A binder for this site has to cover greasy side chains on a set of helices while accommodating the polar groups scattered among them. Burying hydrocarbon pays, but burying a polar group without a partner costs. The target is a SWIM-type domain-containing protein from Orbiculariae, and the binder is a 73-residue helical miniprotein.

Target: MNFIIEETIAQLVENIRSEYQENENLSEGTLSMLSYLFDFTATQALDLVDHRCVSHIVSPSGRELYKVQRNTSEFHICLKNSNYCTCPSFIFHVLKKEQFMCKHKLAVILSSAMGLCKEVQYSDETVTLMLVGE

Starting binder: NKKKIKKFPFFGEREVVIFFILTLLKQLFEAEGEENAEEEAEKYEEKIEKMSDKELFKLLEDLIKEAKEAEKQ

In silico complex, binder last:
């Protein structure tokens, strides 16, 4: 039982990278794939992408994480190499295998593939504090 | 404008859908233990290319649902 959905997501992300690099747009087929794979989570993630809510944060030592923030009062932290997110959906739905990832992680993946992340540097100490909850 | 979704001639809506349908068929055949999964999937290529857009999108949706069910096991 190999990783059909996980591999399909990986292939879709590479298609999105190429498609957006060439056209600065996503085809109806690509959007349908996102909807079929992620249901309403795809709509929520695309809204975050459209509003440029994703920051890619890198420290001098090369540590990295992603911050997803729609407004000044709340943000969530996502990791590059896992589906972890500080949001409630990770604990209540993703860990229970009810969805593959939350809207914040999906927005990170999509923004990164499309080259739409805000690029930000923080100190190693600041990045560590963000990882452990401030 | 970078945010807008458009149909683009470079990839074509049908080509993306057909690509994922064939890829999913191969992967589902492999998951079922088919020794010649690629050859099995290729048997459907001509039929898939003759389908209407509506039929293609429905097939894609159904294949993704099937793959999700396979992953739950």

Every structure and outcome here is computed, and none has been tested at the bench. Each variant is compared with the parent sequence, the best design so far. Swapped residues are always the binder's, and their contacts are the target's.

## Position 26

Q: Lys26, in the binder's first helix, has no steady target contact. What does Lys26Arg do?

A: Predicted binding is weaker, and the complex cannot be modelled reliably. The charge is unchanged, and the contacts offer no explanation.

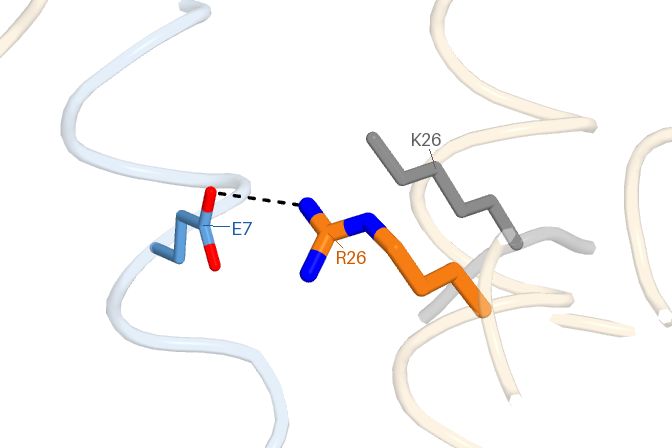
Lys26Arg near target Glu7, with the old side chain gray, the new one orange and target residues blue. Each close-up shows one of several predicted models, with close polar atoms joined by dashes; the text follows the consensus of the predictions, so the two can differ.

## Loop and first helix

Q: Phe11 has no regular partner, Val17 grazes Gly29, Leu24 grazes Ile4 and Thr8, and Leu28 brushes Ile4. What about Phe11Tyr/Val17Leu/Leu24Lys/Leu28Thr?

A: The calculation strongly disfavors it and finds no dependable pose. Polar replacements for two leucines may spoil the helix's greasy face.

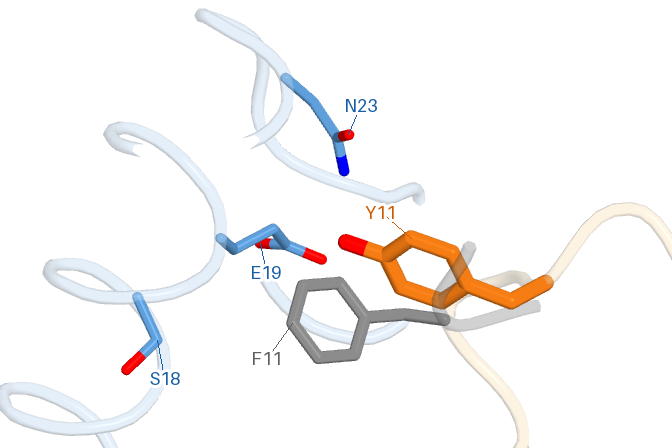
Phe11Tyr laid onto the parent's pose, with target Ser18, Glu19 and Asn23.

## Positions 8, 13 and 60

Q: Phe8 rests on Asn23, Glu13 against the like-charged Glu28, and Leu60 on Met33 and Tyr36. How does Phe8Ser/Glu13Arg/Leu60Phe fare?

A: It is expected to reduce affinity, and the placement becomes uncertain. Any relief of charge repulsion is apparently not enough.

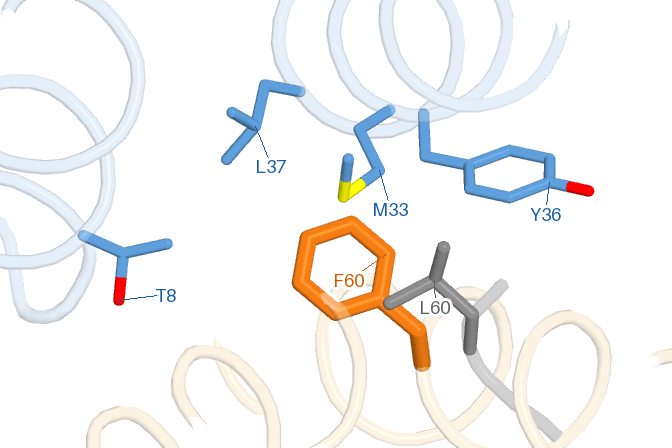
Leu60Phe with target Thr8, Met33, Tyr36 and Leu37.

## Position 2

Q: Lys2, in the opening loop, makes no lasting contact. Does Lys2Arg matter?

A: Predicted binding weakens and no clear pose emerges, for reasons the contacts do not reveal.

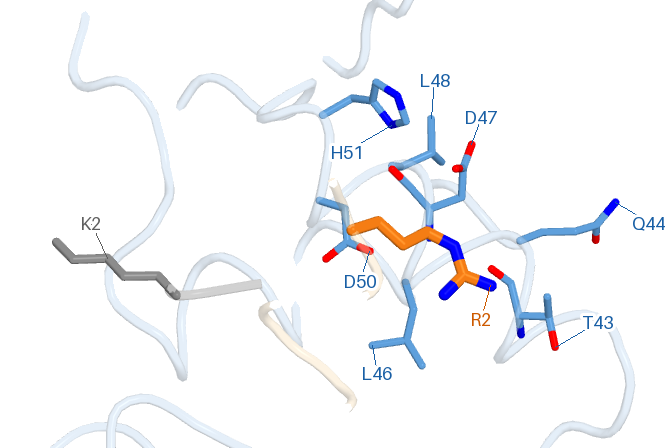
Lys2Arg laid onto the parent's pose, near target Asp47, Asp50 and His51.

## Positions 5, 8, 27 and 60

Q: Ile5 has no steady partner, Phe8 meets Asn23, Gln27 meets Ile4, and Leu60 covers Met33 and Tyr36. What follows Ile5Phe/Phe8Tyr/Gln27Val/Leu60Met?

A: Predicted binding is much weaker, with no trustworthy arrangement. No single swap can be blamed.

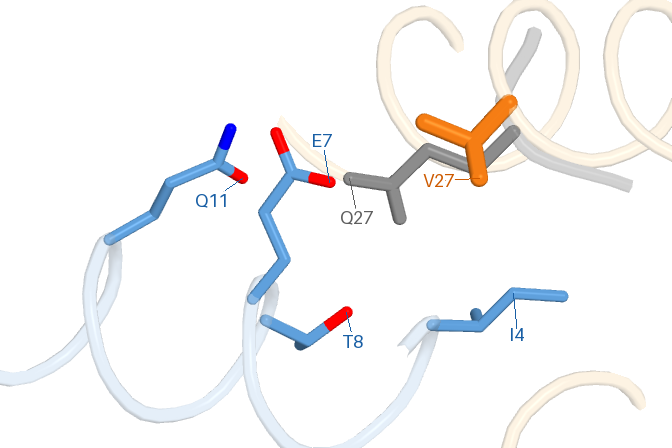
Gln27Val laid onto the parent's pose, with target Ile4, Glu7, Thr8 and Gln11.

## Positions 28, 61 and 70

Q: Leu28 skims Ile4, Glu61 leans on Tyr36, and Ala70 just reaches Met1. How about Leu28Trp/Glu61Gln/Ala70Leu?

A: A large loss of affinity is expected, and the pose is unresolved. The larger side chains might crowd the start of the target's first helix.

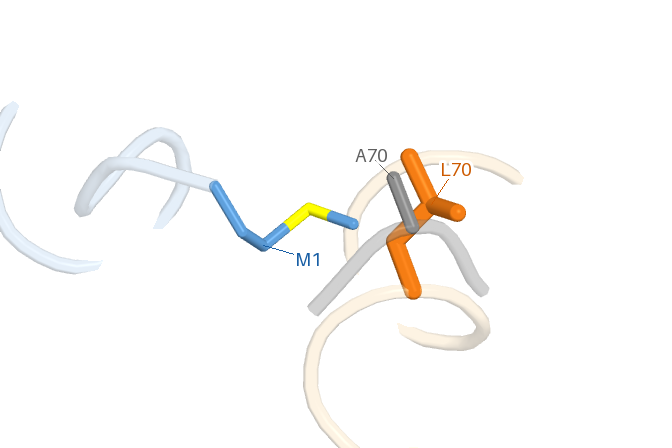
Ala70Leu laid onto the parent's pose, beside target Met1.

## The opening loop

Q: Of binder Ile5, Phe8, Phe10 and Phe11, only Phe8 holds a contact, with Asn23. What does Ile5Leu/Phe8Asn/Phe10Ser/Phe11Trp bring?

A: It is heavily disfavored by the calculation, with no settled binding mode. The phenylalanines may help shape the loop.

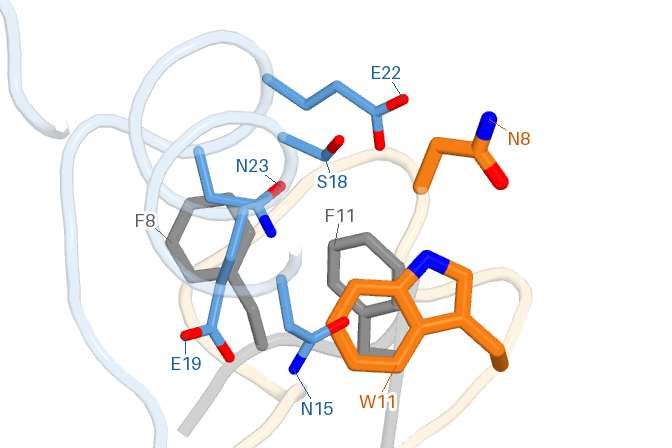
Phe11Trp and Phe8Asn with target Asn15, Ser18, Glu19, Glu22 and Asn23.

## Positions 27, 57 and 61

Q: Gln27 touches Ile4, Phe57 lies over Glu28 and Ser32, and Glu61 meets Tyr36. What comes of Gln27Lys/Phe57Tyr/Glu61Ile?

A: Predicted binding falls sharply, and the docking is unreliable. Three contact sites change together, so the cause stays open.

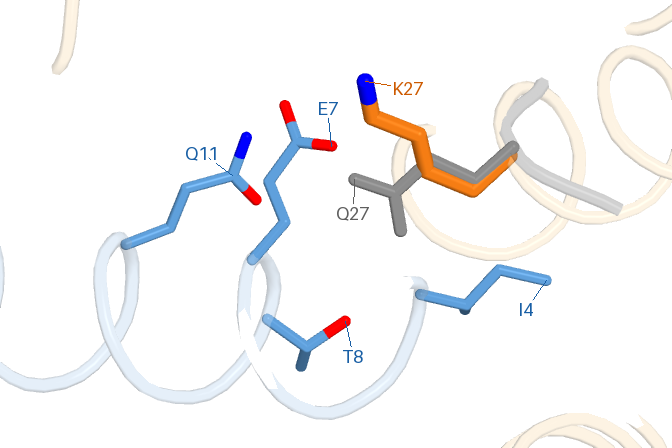
Gln27Lys laid onto the parent's pose, with target Ile4, Glu7, Thr8 and Gln11.

## A ring at position 2

Q: Lys2Phe replaces that unpartnered loop lysine with an aromatic ring. What happens?

A: The calculation disfavors it and cannot place the binder with confidence. As with arginine, no contact explains why.

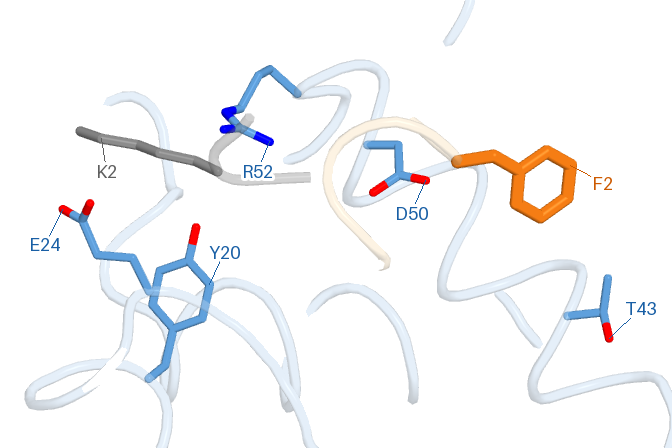
Lys2Phe laid onto the parent's pose, near target Tyr20, Glu24, Thr43, Asp50 and Arg52.

## Positions 20, 28 and 57

Q: Phe20 nestles among Thr8, Gln11, Leu12 and Met33, Leu28 grazes Ile4, and Phe57 covers Glu28 and Ser32. What about Phe20Leu/Leu28Phe/Phe57Tyr?

A: It is expected to reduce affinity greatly, and no credible pose remains. Leucine may underfill the ring's central space, though the other swaps could contribute.

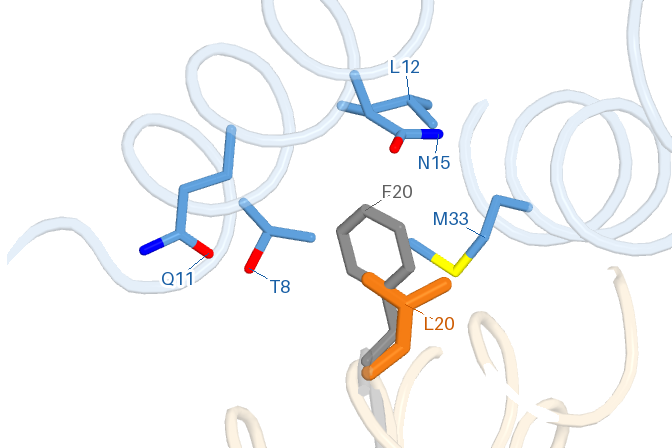
Phe20Leu laid onto the parent's pose, with target Thr8, Gln11, Leu12, Asn15 and Met33.

## Position 71

Q: Glu71, late in the binder's third helix, touches Ile5 and hydrogen-bonds to its backbone. What does Glu71Asp change?

A: Predicted binding is much stronger, and this becomes the parent sequence. Asp71 sits against Phe3 and Ile4 and bonds to the backbones of Ile4 and Ile5, although binder Lys68 loses its salt bridge to target Asp39. A helix's first turn exposes unpaired backbone NH groups, and the shorter carboxylate probably caps them more neatly.

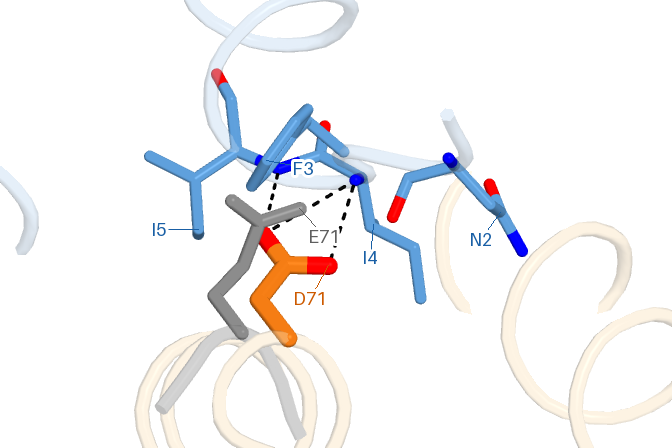
Glu71Asp with target Asn2, Phe3, Ile4 and Ile5.

## Positions 8, 16 and 64

Q: Phe8 now lacks a steady partner, Val16 lightly meets Gly29 and nearby residues, and Ile64 contacts Met33, Tyr36 and Leu37. How does Phe8Asp/Val16Ala/Ile64Leu do?

A: The calculation strongly disfavors it, leaving the pose in doubt. Trimming or reshaping the hydrophobic side chains may loosen the fit.

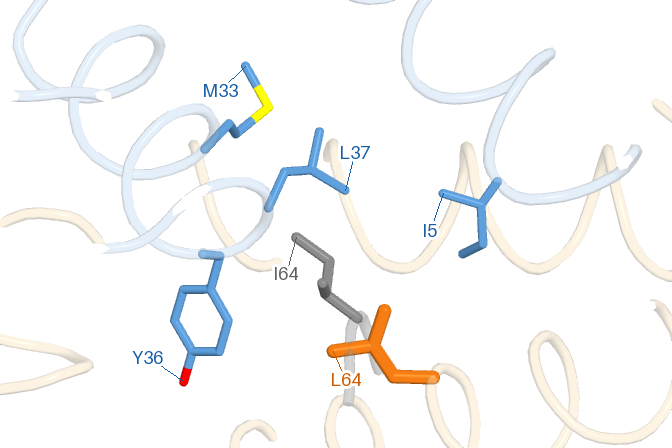
Ile64Leu with target Ile5, Met33, Tyr36 and Leu37.

## Positions 19, 27, 64 and 70

Q: Phe19 has no regular contact, Gln27 touches Ile4, Ile64 meets Met33, Tyr36 and Leu37, and Ala70 grazes Ile4. What about Phe19Trp/Gln27Asn/Ile64Met/Ala70Val?

A: The set is expected to enhance affinity, and all four swaps carry forward. In a shifted pose, Trp19 covers Gln11, Leu12 and Asn15, Asn27 hydrogen-bonds to Thr8 and Gln11, Met64 meets Ile5 and Tyr36, and Val70 presses against Ile4.

Binder Val16 and Val17 gain Met33, while Phe20 leaves Gln11 and Leu12. Broader coverage and paired polar groups plausibly help, but the credit cannot be divided.

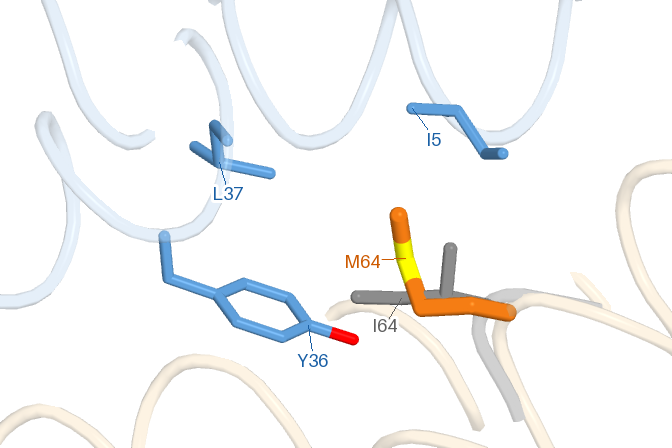
Ile64Met with target Ile5, Tyr36 and Leu37, the old binder laid onto the new pose.

## Positions 6, 16, 19 and 26

Q: Lys6 is unpartnered, Val16 contacts Gly29, Thr30 and Met33, Trp19 covers Gln11, Leu12 and Asn15, and Lys26 brushes Gln11. What follows Lys6Tyr/Val16Asn/Trp19Gln/Lys26Tyr?

A: Predicted binding is far weaker, with no convincing pose. Amides at 16 and 19 likely sacrifice hydrophobic burial.

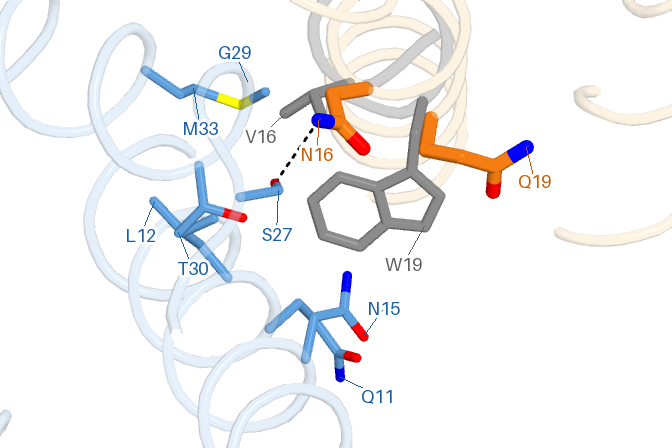
Val16Asn and Trp19Gln with target Gln11, Leu12, Asn15, Gly29, Thr30 and Met33.

## Positions 7, 8 and 20

Q: Lys7 skims Asn23, Phe8 has no lasting contact, and Phe20 sits among Thr8, Met33 and Leu37. How does Lys7Arg/Phe8Trp/Phe20Val fare?

A: It is disfavored by the calculation. Arg7 grazes Ser18 and Trp8 reaches Leu12 and Asn15, but Val20 keeps only Met33. Lost central packing probably outweighs the loop's gains.

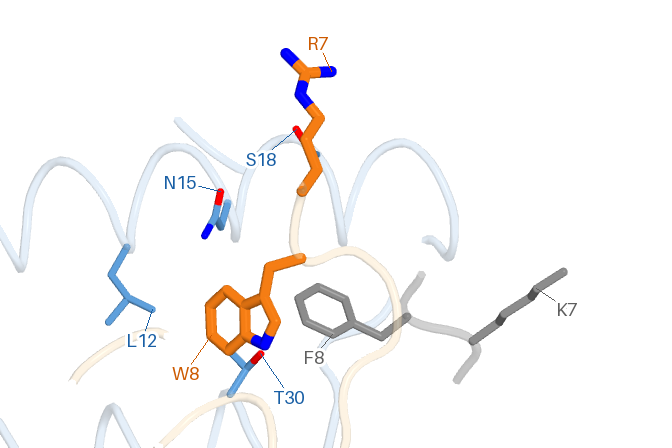
Phe8Trp and Lys7Arg with target Leu12, Asn15, Ser18 and Thr30, the old binder laid onto the new pose.

## Position 16

Q: Val16 lies against Gly29, Thr30 and Met33. What does Val16Ile do?

A: Predicted binding is essentially unchanged, so valine stays. Ile16 keeps Gly29 and Met33 but loses Thr30, while binder Glu13 bonds to the backbone of target Glu28. Either branched side chain seems to fit.

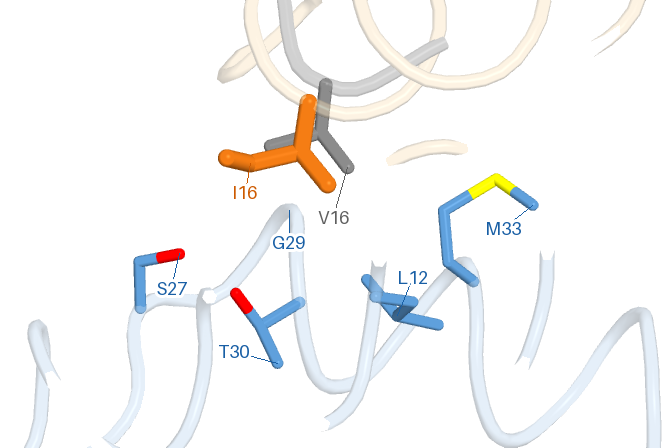
Val16Ile with target Leu12, Ser27, Gly29, Thr30 and Met33.

## Positions 16, 26 and 61

Q: Val16 has those same partners, Lys26 grazes Gln11, and Glu61 touches and hydrogen-bonds to Tyr36. What about Val16Tyr/Lys26His/Glu61Ile?

A: A steep drop in affinity is expected. Tyr16 adds Leu12, but the pose moves, and neither His26 nor Ile61 holds a contact. Binder Leu60 and Met64 leave Tyr36, and Asn27 loses its Gln11 bond. The ring may pry the helices apart, or the missing Glu61 bond may matter.

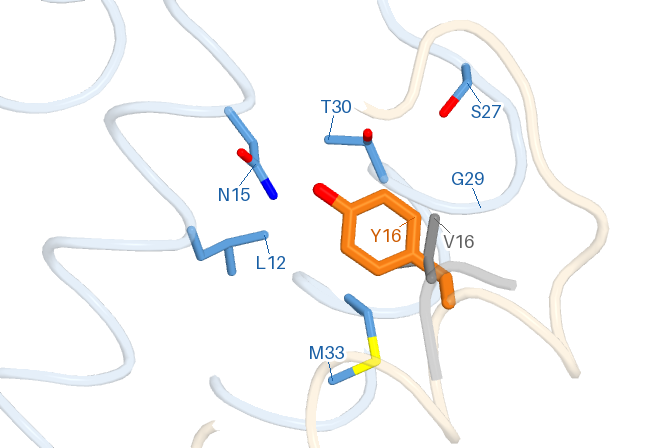
Val16Tyr with target Leu12, Asn15, Ser27, Gly29, Thr30 and Met33.

## Positions 12, 23 and 48

Q: Gly12 brushes Gly29, Thr23 rests on Thr8 and Gln11, and Ile48, in the second helix, has no steady contact. What comes of Gly12Ser/Thr23Ala/Ile48Leu?

A: Predicted binding is stronger, and the swaps are kept. Ser12 and Ala23 touch their neighbours only lightly, and Leu48 remains unpartnered. Binder Phe11 gains a backbone-to-backbone hydrogen bond with Gly29 and Asn27 reaches Glu7, though Met64 leaves Tyr36. The benefit may be indirect, through a better-seated loop and helix.

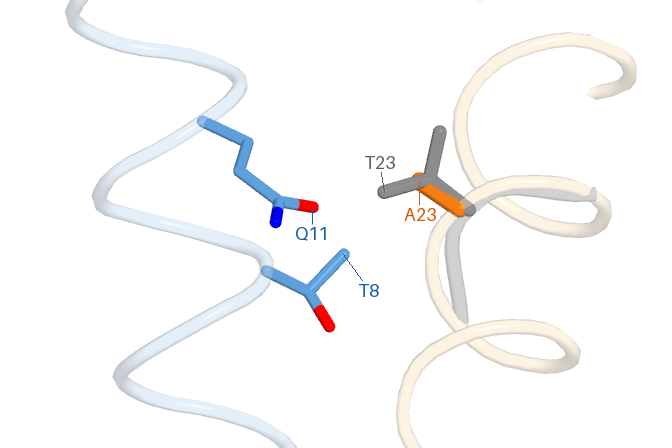
Thr23Ala with target Thr8 and Gln11.

## What the target wants

The best design carries Gly12Ser/Phe19Trp/Thr23Ala/Gln27Asn/Ile48Leu/Ile64Met/Ala70Val/Glu71Asp. Its modelled interface is confident, and its predicted binding is far stronger than at the start.

Final binder: NKKKIKKFPFFSEREVVIWFILALLKNLFEAEGEENAEEEAEKYEEKLEKMSDKELFKLLEDLMKEAKEVDKQ

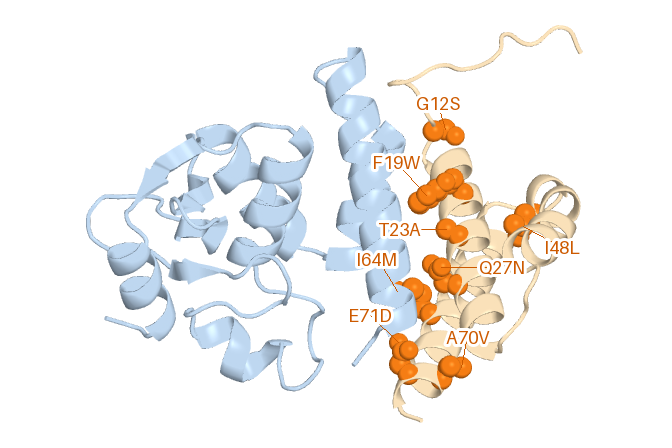
The final complex, target pale blue and binder pale orange, with side chains that differ from the start as orange spheres.

The predictions most clearly favor a short carboxylate at binder position 71, the only gain traced to a single swap. In the final model it bonds to the backbone of target Phe3 and Ile4. Nearby, target Ile4 and Ile5 take nonpolar cover from binder Leu28, Met64, Ala67 and Val70.

Along the binder's first helix, the favored designs have valine or isoleucine at 16 against target Gly29 and Met33, tryptophan at 19 over Gln11, Leu12 and Asn15, and phenylalanine at 20 among Thr8, Met33 and Leu37. Asparagine at 27 pairs with target Thr8 and Gln11, and binder Leu60 covers target Tyr36.

The calculations disfavor variants that shrink position 20, put polar side chains at 19, 24 or 28, move 16 away from branched hydrocarbon, or replace Glu61, though all these swaps came with others. Lone swaps at binder Lys2 and Lys26 also weaken predicted binding in the starting design, so a residue without contacts is not necessarily free to change.